Interviewer: The target is a transglutaminase-like domain-containing protein from Enterobacterales.

Target sequence: MTDQASIPVDTPVLALATDAYSSLKNILNDNGTSDTTGTCMFASLLVCEFAHRRGMSAAVRGGNGTDDGGIFNESGGHGHYWCEVSAGEMIFYIDIAAEQFGYPSFIIKNANDVSGWPRYIPGDQVTVDEHVRITLSGGIR

Starting minibinder: MSYLDFENEKEAILYIKAHVIAFLKYREENPDEDLEGDEGPKKMLEKMKDEYKEFVKEYLKKN

Modelled complex:
Amino acid sequence: MTDQASIPVDTPVLALATDAYSSLKNILNDNGTSDTTGTCMFASLLVCEFAHRRGMSAAVRGGNGTDDGGIFNESGGHGHYWCEVSAGEMIFYIDIAAEQFGYPSFIIKNANDVSGWPRYIPGDQVTVDEHVRITLSGGIR
Amino acid sequence: MSYLDFENEKEAILYIKAHVIAFLKYREENPDEDLEGDEGPKKMLEKMKDEYKEFVKEYLKKN
Repeated sequence: MTDQASIPVDTPVLALATDAYSSLKNILNDNGTSDTTGTCMFASLLVCEFAHRRGMSAAVRGGNGTDDGGIFNESGGHGHYWCEVSAGEMIFYIDIAAEQFGYPSFIIKNANDVSGWPRYIPGDQVTVDEHVRITLSGGIR
Repeated sequence: MSYLDFENEKEAILYIKAHVIAFLKYREENPDEDLEGDEGPKKMLEKMKDEYKEFVKEYLKKN
């Protein structure tokens, strides 16, 4: 274990997460809030778009925090969305909406890292993709 | 998987921004609702699907 924020990441992945987080916070701040509650799907889409434009494969992951994936911490499981990004041979989970669960900023975690909290467990991907599609179709395109 | 099909990053950001702003309006109008995790968009769409859709359309036209 290391004292370095527990993020064993490449510089491009850190830059990606930093830029996506800044973009989300700008949107929120411009609208009079810093509260990310409920924004995790849109936050994950933002990371995914930034990743694709930087040549990284990415997908939205998610779960309900009970019987189909989710985010897990000391208080239990919660419904959530995050982004999975492939950088070289490594896979990272990027969560720029983690503040709603009490974390100080964004989280980057190697997908194989099961040590410590929070833990991200992908749920059924067909369900995730369907929820994203339904939400975005309500907004056109 | 590509969820959006825009030529440049600014257009993609604007599209996502429009959705976030629509959701923030819903959240402000419904302060007692539990919108944790994946519940926010579901509840918003159940109550204001047409209004959400029209808000995003109008926002994108102006920006």

Every verdict on binding comes from a predicted interface score, and the structures too are computed, not measured.

The first trial swaps in Asp38Thr on the binder. What happens?

Designer: It is superior by the score and becomes the template, the design that further swaps build on. In the binder's second helix, aspartate touches only the target's Tyr81, while threonine also lies against Gly79 and His80. An uncharged side chain may settle better into this patch.

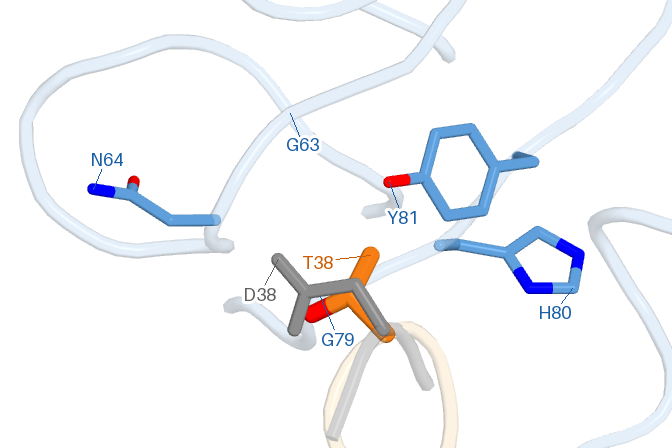
Asp38Thr beside target Gly79, His80 and Tyr81, with the old side chain gray, the new one orange and target residues blue. Each close-up shows one of several predicted models, with close polar atoms joined by dashes; some don't hold up in repeat predictions, and the text doesn't count them.

Interviewer: What about Leu4Pro with Leu24Gln?

Designer: That pair is far inferior by the score and is dropped. In the binder's opening loop, residue 4 trades the target's Glu49 for Leu136. In the first helix, Leu24 rests on target Leu28, Asn31 and Thr33, whereas the polar glutamine only grazes that area. Either swap could be responsible.

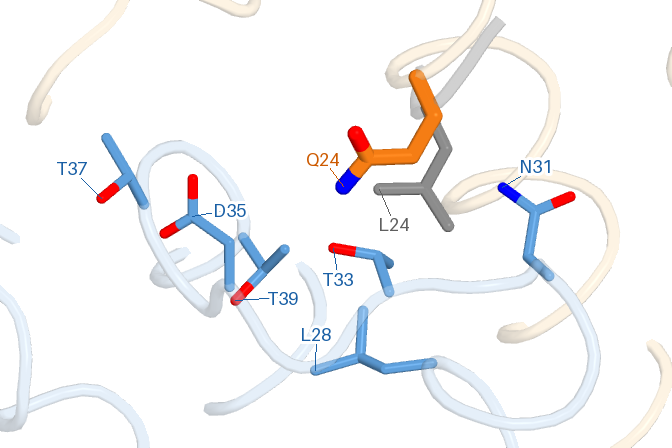
Leu24Gln near target Leu28, Asn31, Thr33 and Asp35.

Interviewer: And Phe6Val together with Glu36Lys?

Designer: The score rates this superior, so both loop swaps join the template. Valine keeps the backbone hydrogen bond to target Arg53 and adds contact with Glu49. Lysine gives up the target's His78 and Phe101 and merely brushes Thr37 and Gln100. The new valine contact may help, but neither swap is tested alone.

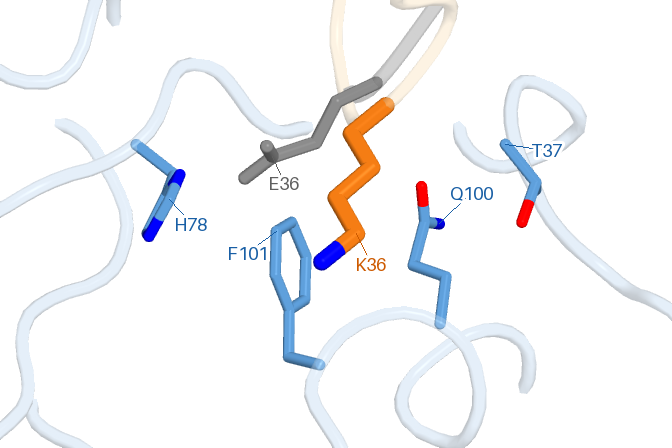
Glu36Lys with target Thr37, His78, Gln100 and Phe101.

Interviewer: How does Glu7Tyr fare?

Designer: It is inferior by a wide margin, and the template stands. Glu7, in the opening loop, hydrogen-bonds through its backbone to target Arg53, while tyrosine finds no lasting partner. The binder's neighboring Val6 also loses its hold on target Glu49 and Arg53, which suggests that the loop as a whole is displaced.

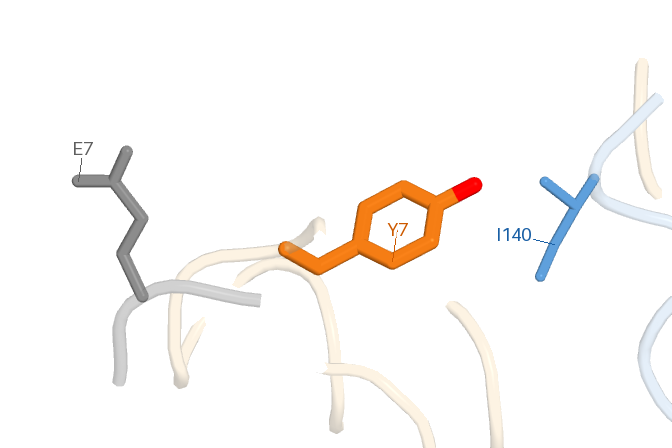
Glu7Tyr near target Ile140, with the old binder overlaid on the new pose.

Interviewer: What comes of combining Val6Phe, Glu29Lys, Lys36Glu and Lys43Ile?

Designer: The result is inferior by the score, and none is kept. Two swaps restore starting residues: Phe6 loses the target's Glu49 and meets Ile140 and Arg141, while Glu36 regains its hydrogen bond to target His78. Binder helix positions 29 and 43 make no stable contact before or after. This fits a preference for the Val6 and Lys36 pair without proving it.

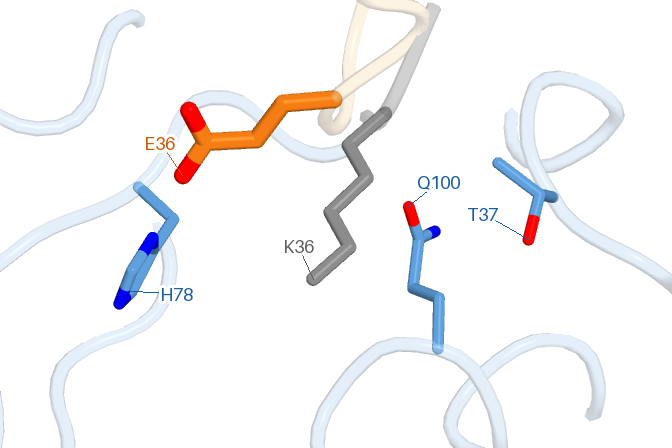
Lys36Glu beside target Thr37, His78 and Gln100.

Interviewer: Next come Asn8Glu, Ala12Arg, Leu45Tyr and Val56Thr. How do they do?

Designer: They score as far inferior and are set aside. In the first helix, Arg12 forms a salt bridge with target Glu49, and in the second, Tyr45 reaches beyond target Thr135 to Ile134 and Gly138. Binder residue 8 loses a faint contact, and 56 has none either way. Meanwhile the binder's Tyr3 loses target Cys48 and Val60, so the larger side chains may gain their contacts at the expense of an existing anchor.

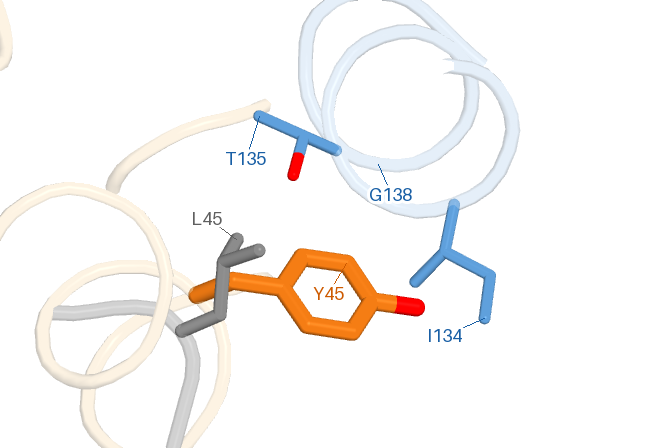
Leu45Tyr with target Ile134, Thr135 and Gly138.

Interviewer: What do Ile13Asn, Gly37Asp, Thr38Ser and Pro41Glu give?

Designer: A far inferior design by the score, so the template is unchanged. Ile13 sits against target Ser23 and Phe50, which asparagine only skims. Residue 37 exchanges a backbone hydrogen bond to target Gln100 for contact with Gly79. Ser38 lets go of target Gly79 through Tyr81, and Glu41 leaves target Phe42. Lost nonpolar contact is a plausible cause, though I cannot single out one swap.

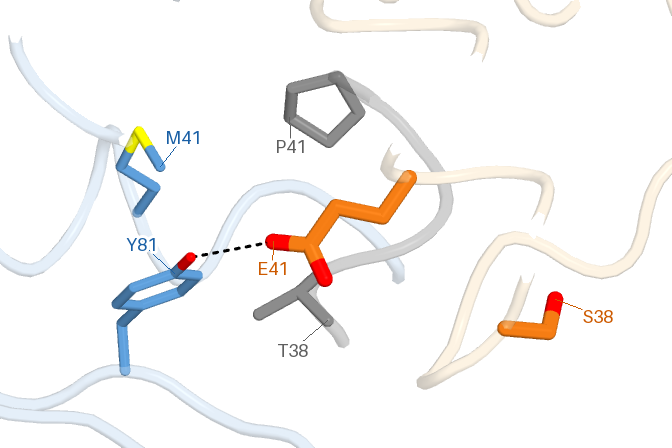
Thr38Ser and Pro41Glu near target Met41 and Tyr81, with the old binder overlaid on the new pose.

Interviewer: And Ala12Val, Phe23Ala, Leu35Ile and Gly37Lys?

Designer: This set is also far inferior and is discarded. Val12 adds target Phe50 and Arg53 to its Glu49 contact, and Ile35, in the loop between the helices, sits more firmly on target Thr37 and Gly38. But removing the Phe23 ring loses that residue's contacts with target Gly38 and Thr39, and Lys37 loses the bond to target Gln100. Those losses may outweigh the gains.

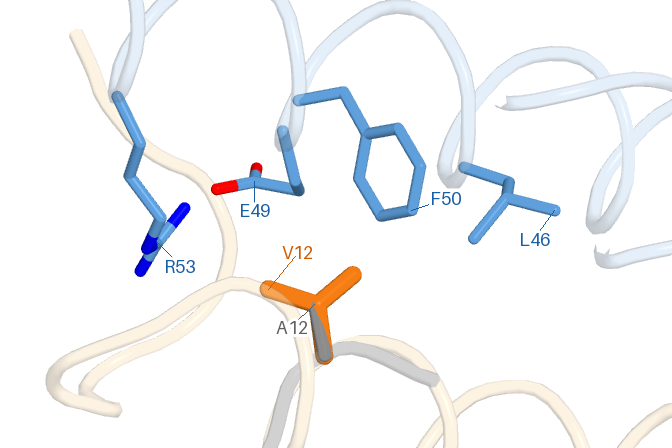
Ala12Val among target Leu46, Glu49, Phe50 and Arg53.

Interviewer: Where does Val20Ile with Ile21Leu land?

Designer: About level with the template, which stays. In the first helix, residue 20 still meets target Ile27 and Phe42, and residue 21 still meets target Asn31. Similar hydrophobic side chains appear to do the same job.

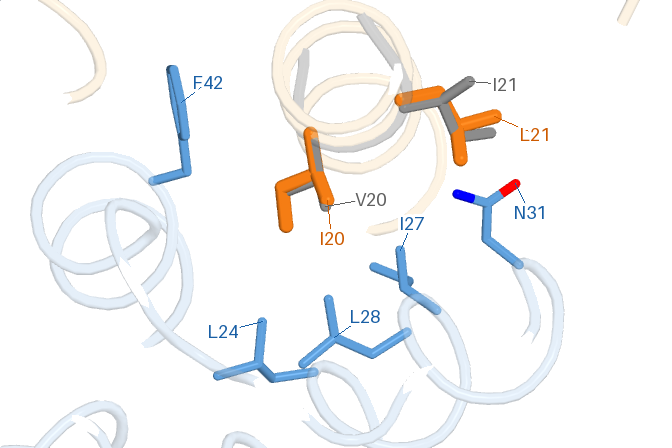
Val20Ile and Ile21Leu facing target Ile27, Asn31 and Phe42.

Interviewer: What about Asp5Glu and Glu7Val?

Designer: By the score they are greatly inferior, and neither is kept. Binder position 5 has no lasting contact either way, and Val7 loses the backbone bond to target Arg53. The binder's Leu4 and Val6 both come off target Glu49, and its Tyr3 comes off target Cys48. As with tyrosine at 7, the disturbance seems to spread along the loop.

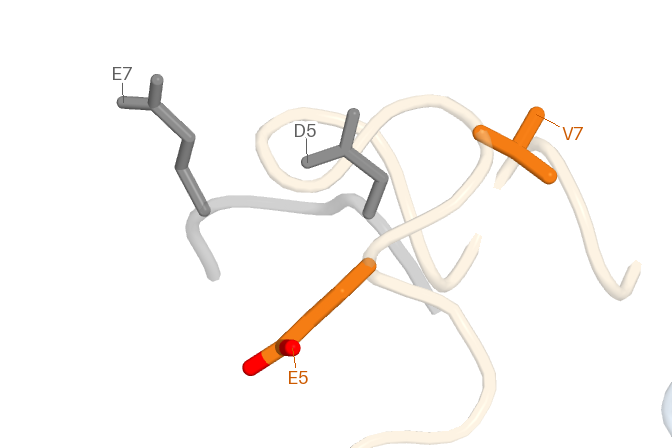
Glu7Val and Asp5Glu, with the old binder overlaid on the new pose and no target residue near enough to draw.

Interviewer: And Val20Ile by itself?

Designer: The score is essentially unchanged, so valine stays. Both side chains touch target Ile27 and Phe42, and the extra carbon finds no new partner.

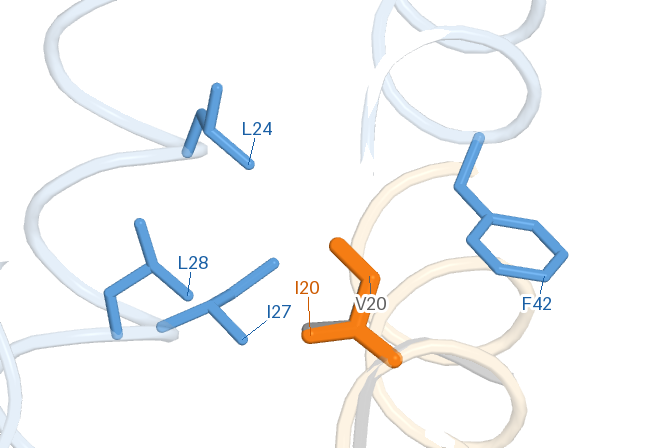
Val20Ile beside target Leu24, Ile27, Leu28 and Phe42.

Interviewer: What does Asp5Trp do?

Designer: It is neither superior nor inferior, and the template keeps aspartate. Neither side chain steadily engages the target, which probably explains why this loop position tolerates so different a residue.

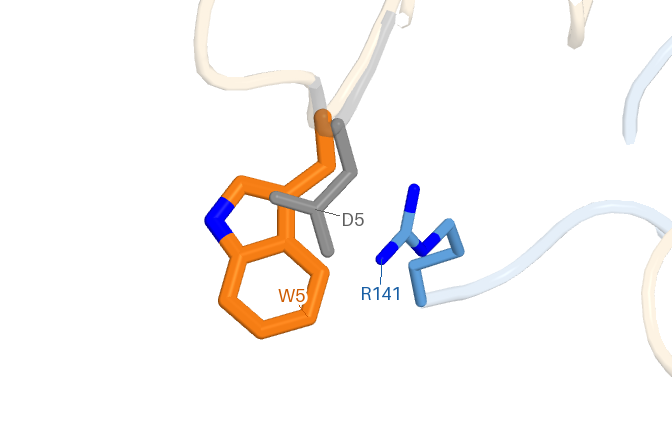
Asp5Trp near target Arg141.

Interviewer: How about Phe23Ser with Leu45Ser?

Designer: That design is far inferior by the score and goes no further. Phe23 covers target Gly38, Thr39 and Phe42, and Leu45 leans on target Thr135, but the small polar serines hardly reach those surfaces. Both trials that remove the Phe23 ring fare badly, which suggests it matters, although both include other swaps.

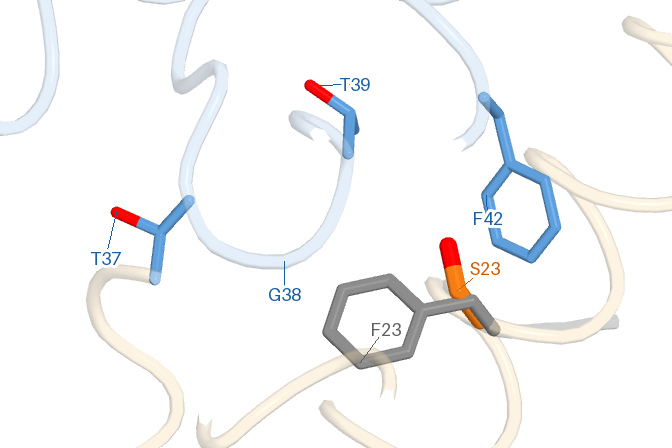
Phe23Ser with target Thr37, Gly38, Thr39 and Phe42.

Interviewer: What is the verdict on Glu7Lys, Ile21Leu, Ala22Gly and Pro41Thr?

Designer: Superior by the score, and all four enter the template. Lys7 only brushes target Arg53, so the backbone bond at position 7 is apparently dispensable. Leu21 keeps target Asn31, Thr41 keeps target Phe42, and residue 22 stays out of the interface. The binder's Tyr3 gains target Ala59, while its Leu24 loses target Thr33. These small shifts do not explain the improvement.

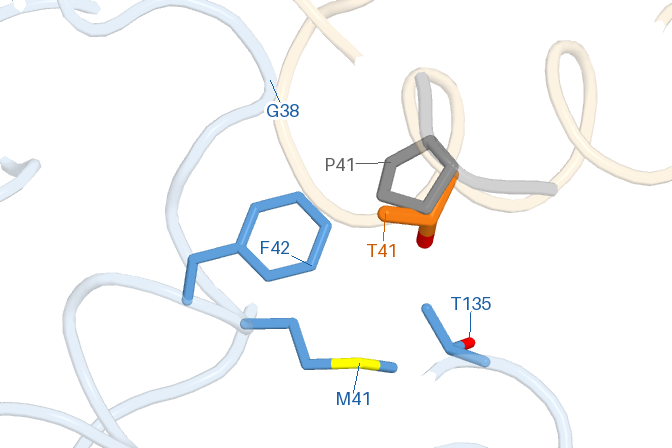
Pro41Thr among target Gly38, Met41, Phe42 and Thr135.

Interviewer: What follows from Glu9Tyr and Leu35Ala?

Designer: The pair is much inferior to the new template and is rejected. In the first helix, Tyr9 still lies on target Phe50 and Arg53, but a hydrogen bond replaces glutamate's salt bridge to Arg54. Ala35 loses the backbone-to-backbone hydrogen bond with target Gly38. The missing charge pair, a looser loop or both could account for it.

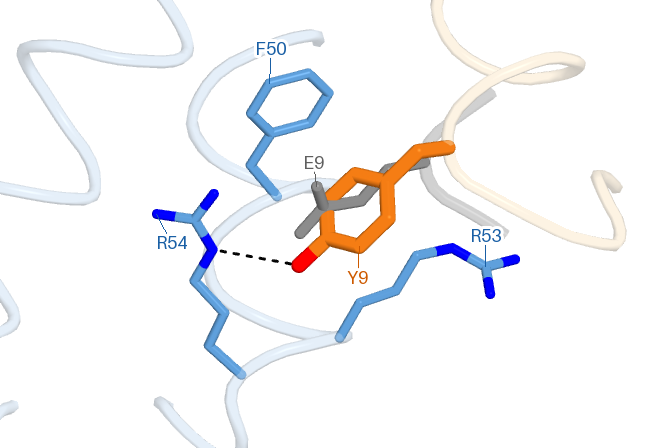
Glu9Tyr beside target Phe50, Arg53 and Arg54.

Interviewer: And Ile13Leu with His19Leu?

Designer: The score puts them far below the template, which holds. Leu13 keeps target Ser23 and Phe50 and adds Leu46. Further along the first helix, His19 spans target Phe42 and Leu136, while leucine reaches only Phe42. The binder's Leu21 and Thr41 lose their contacts too, so the changed shapes may alter how the helices sit.

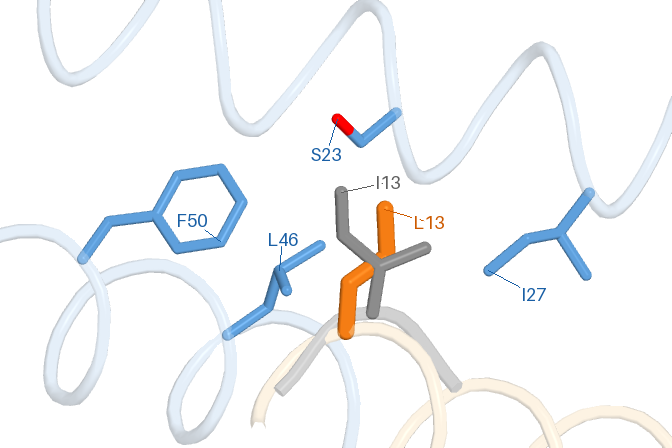
Ile13Leu among target Ser23, Ile27, Leu46 and Phe50.

Interviewer: How does Thr38His compare?

Designer: It roughly ties, and threonine stays. Histidine keeps the backbone bond to target Gly79 and the contact with Tyr81, while trading His80 for Asn64. The site seems to accept either shape when those contacts survive.

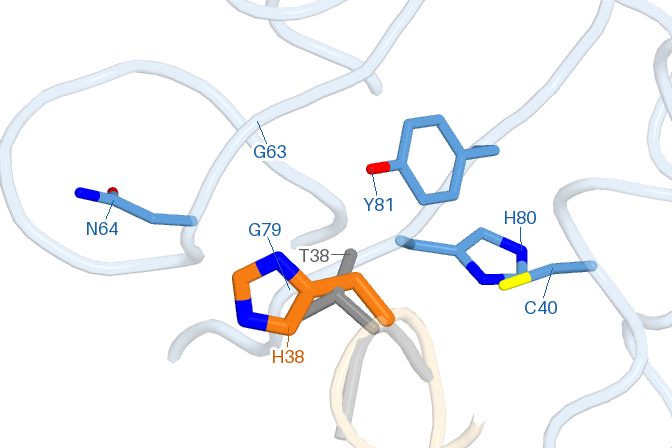
Thr38His with target Asn64, Gly79, His80 and Tyr81.

Interviewer: What happens with Arg27Met?

Designer: This single swap is far inferior by the score, so arginine remains. From the first helix, Arg27 hydrogen-bonds to target Thr33 and to the backbone of Asp35 and Thr37. Methionine's side chain cannot donate those bonds and only grazes Thr37. The binder's Phe23, Leu35 and Thr41 also lose contacts, suggesting that arginine steadies this whole region.

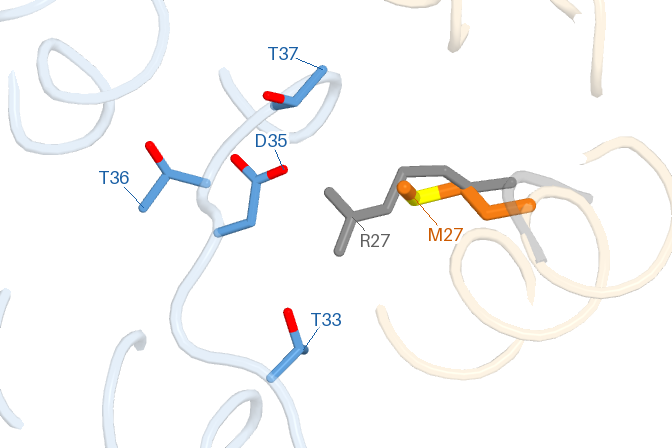
Arg27Met beside target Thr33, Asp35, Thr36 and Thr37.

Interviewer: Which design is best overall?

Designer: The template carrying Phe6Val, Glu7Lys, Ile21Leu, Ala22Gly, Glu36Lys, Asp38Thr and Pro41Thr. It is far superior to the start by the score, and its interface is predicted with confidence.

Its sequence: MSYLDVKNEKEAILYIKAHVLGFLKYREENPDEDLKGTEGTKKMLEKMKDEYKEFVKEYLKKN

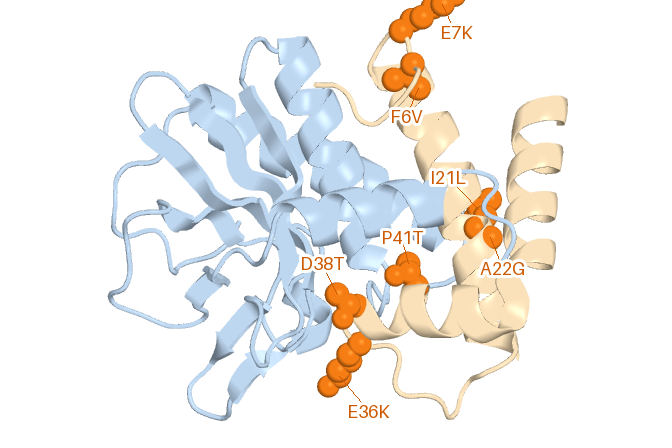
The whole final complex, with the target pale blue, the binder pale orange and side chains that differ from the start as orange spheres.

Interviewer: So what does this target want from a binder?

Designer: The predictions favor a largely nonpolar helix face, made of binder Ile13, Ile16, His19, Val20, Phe23 and Leu24, over the target surface that includes Ile27, Leu28, Phe42, Leu46 and Phe50. Polar anchors flank it: arginine at 27 for the target loop from Thr33 to Thr37 and, less certainly, glutamate at 9 for target Arg54. At binder position 38, threonine or histidine suits target Gly79 and Tyr81.

They also favor an opening loop that keeps Tyr3 against target Cys48 and Val60, and Leu4 and Val6 against target Glu49. Binder position 5 tolerates tryptophan, and 20 and 21 accept similar hydrophobic residues.

The clearest things to avoid are methionine at 27 and tyrosine at 7. On the weaker evidence of combined swaps, the predictions also disfavor valine at 7, shrinking Phe23, enlarging Ala12 and putting polar residues at 13 or 24.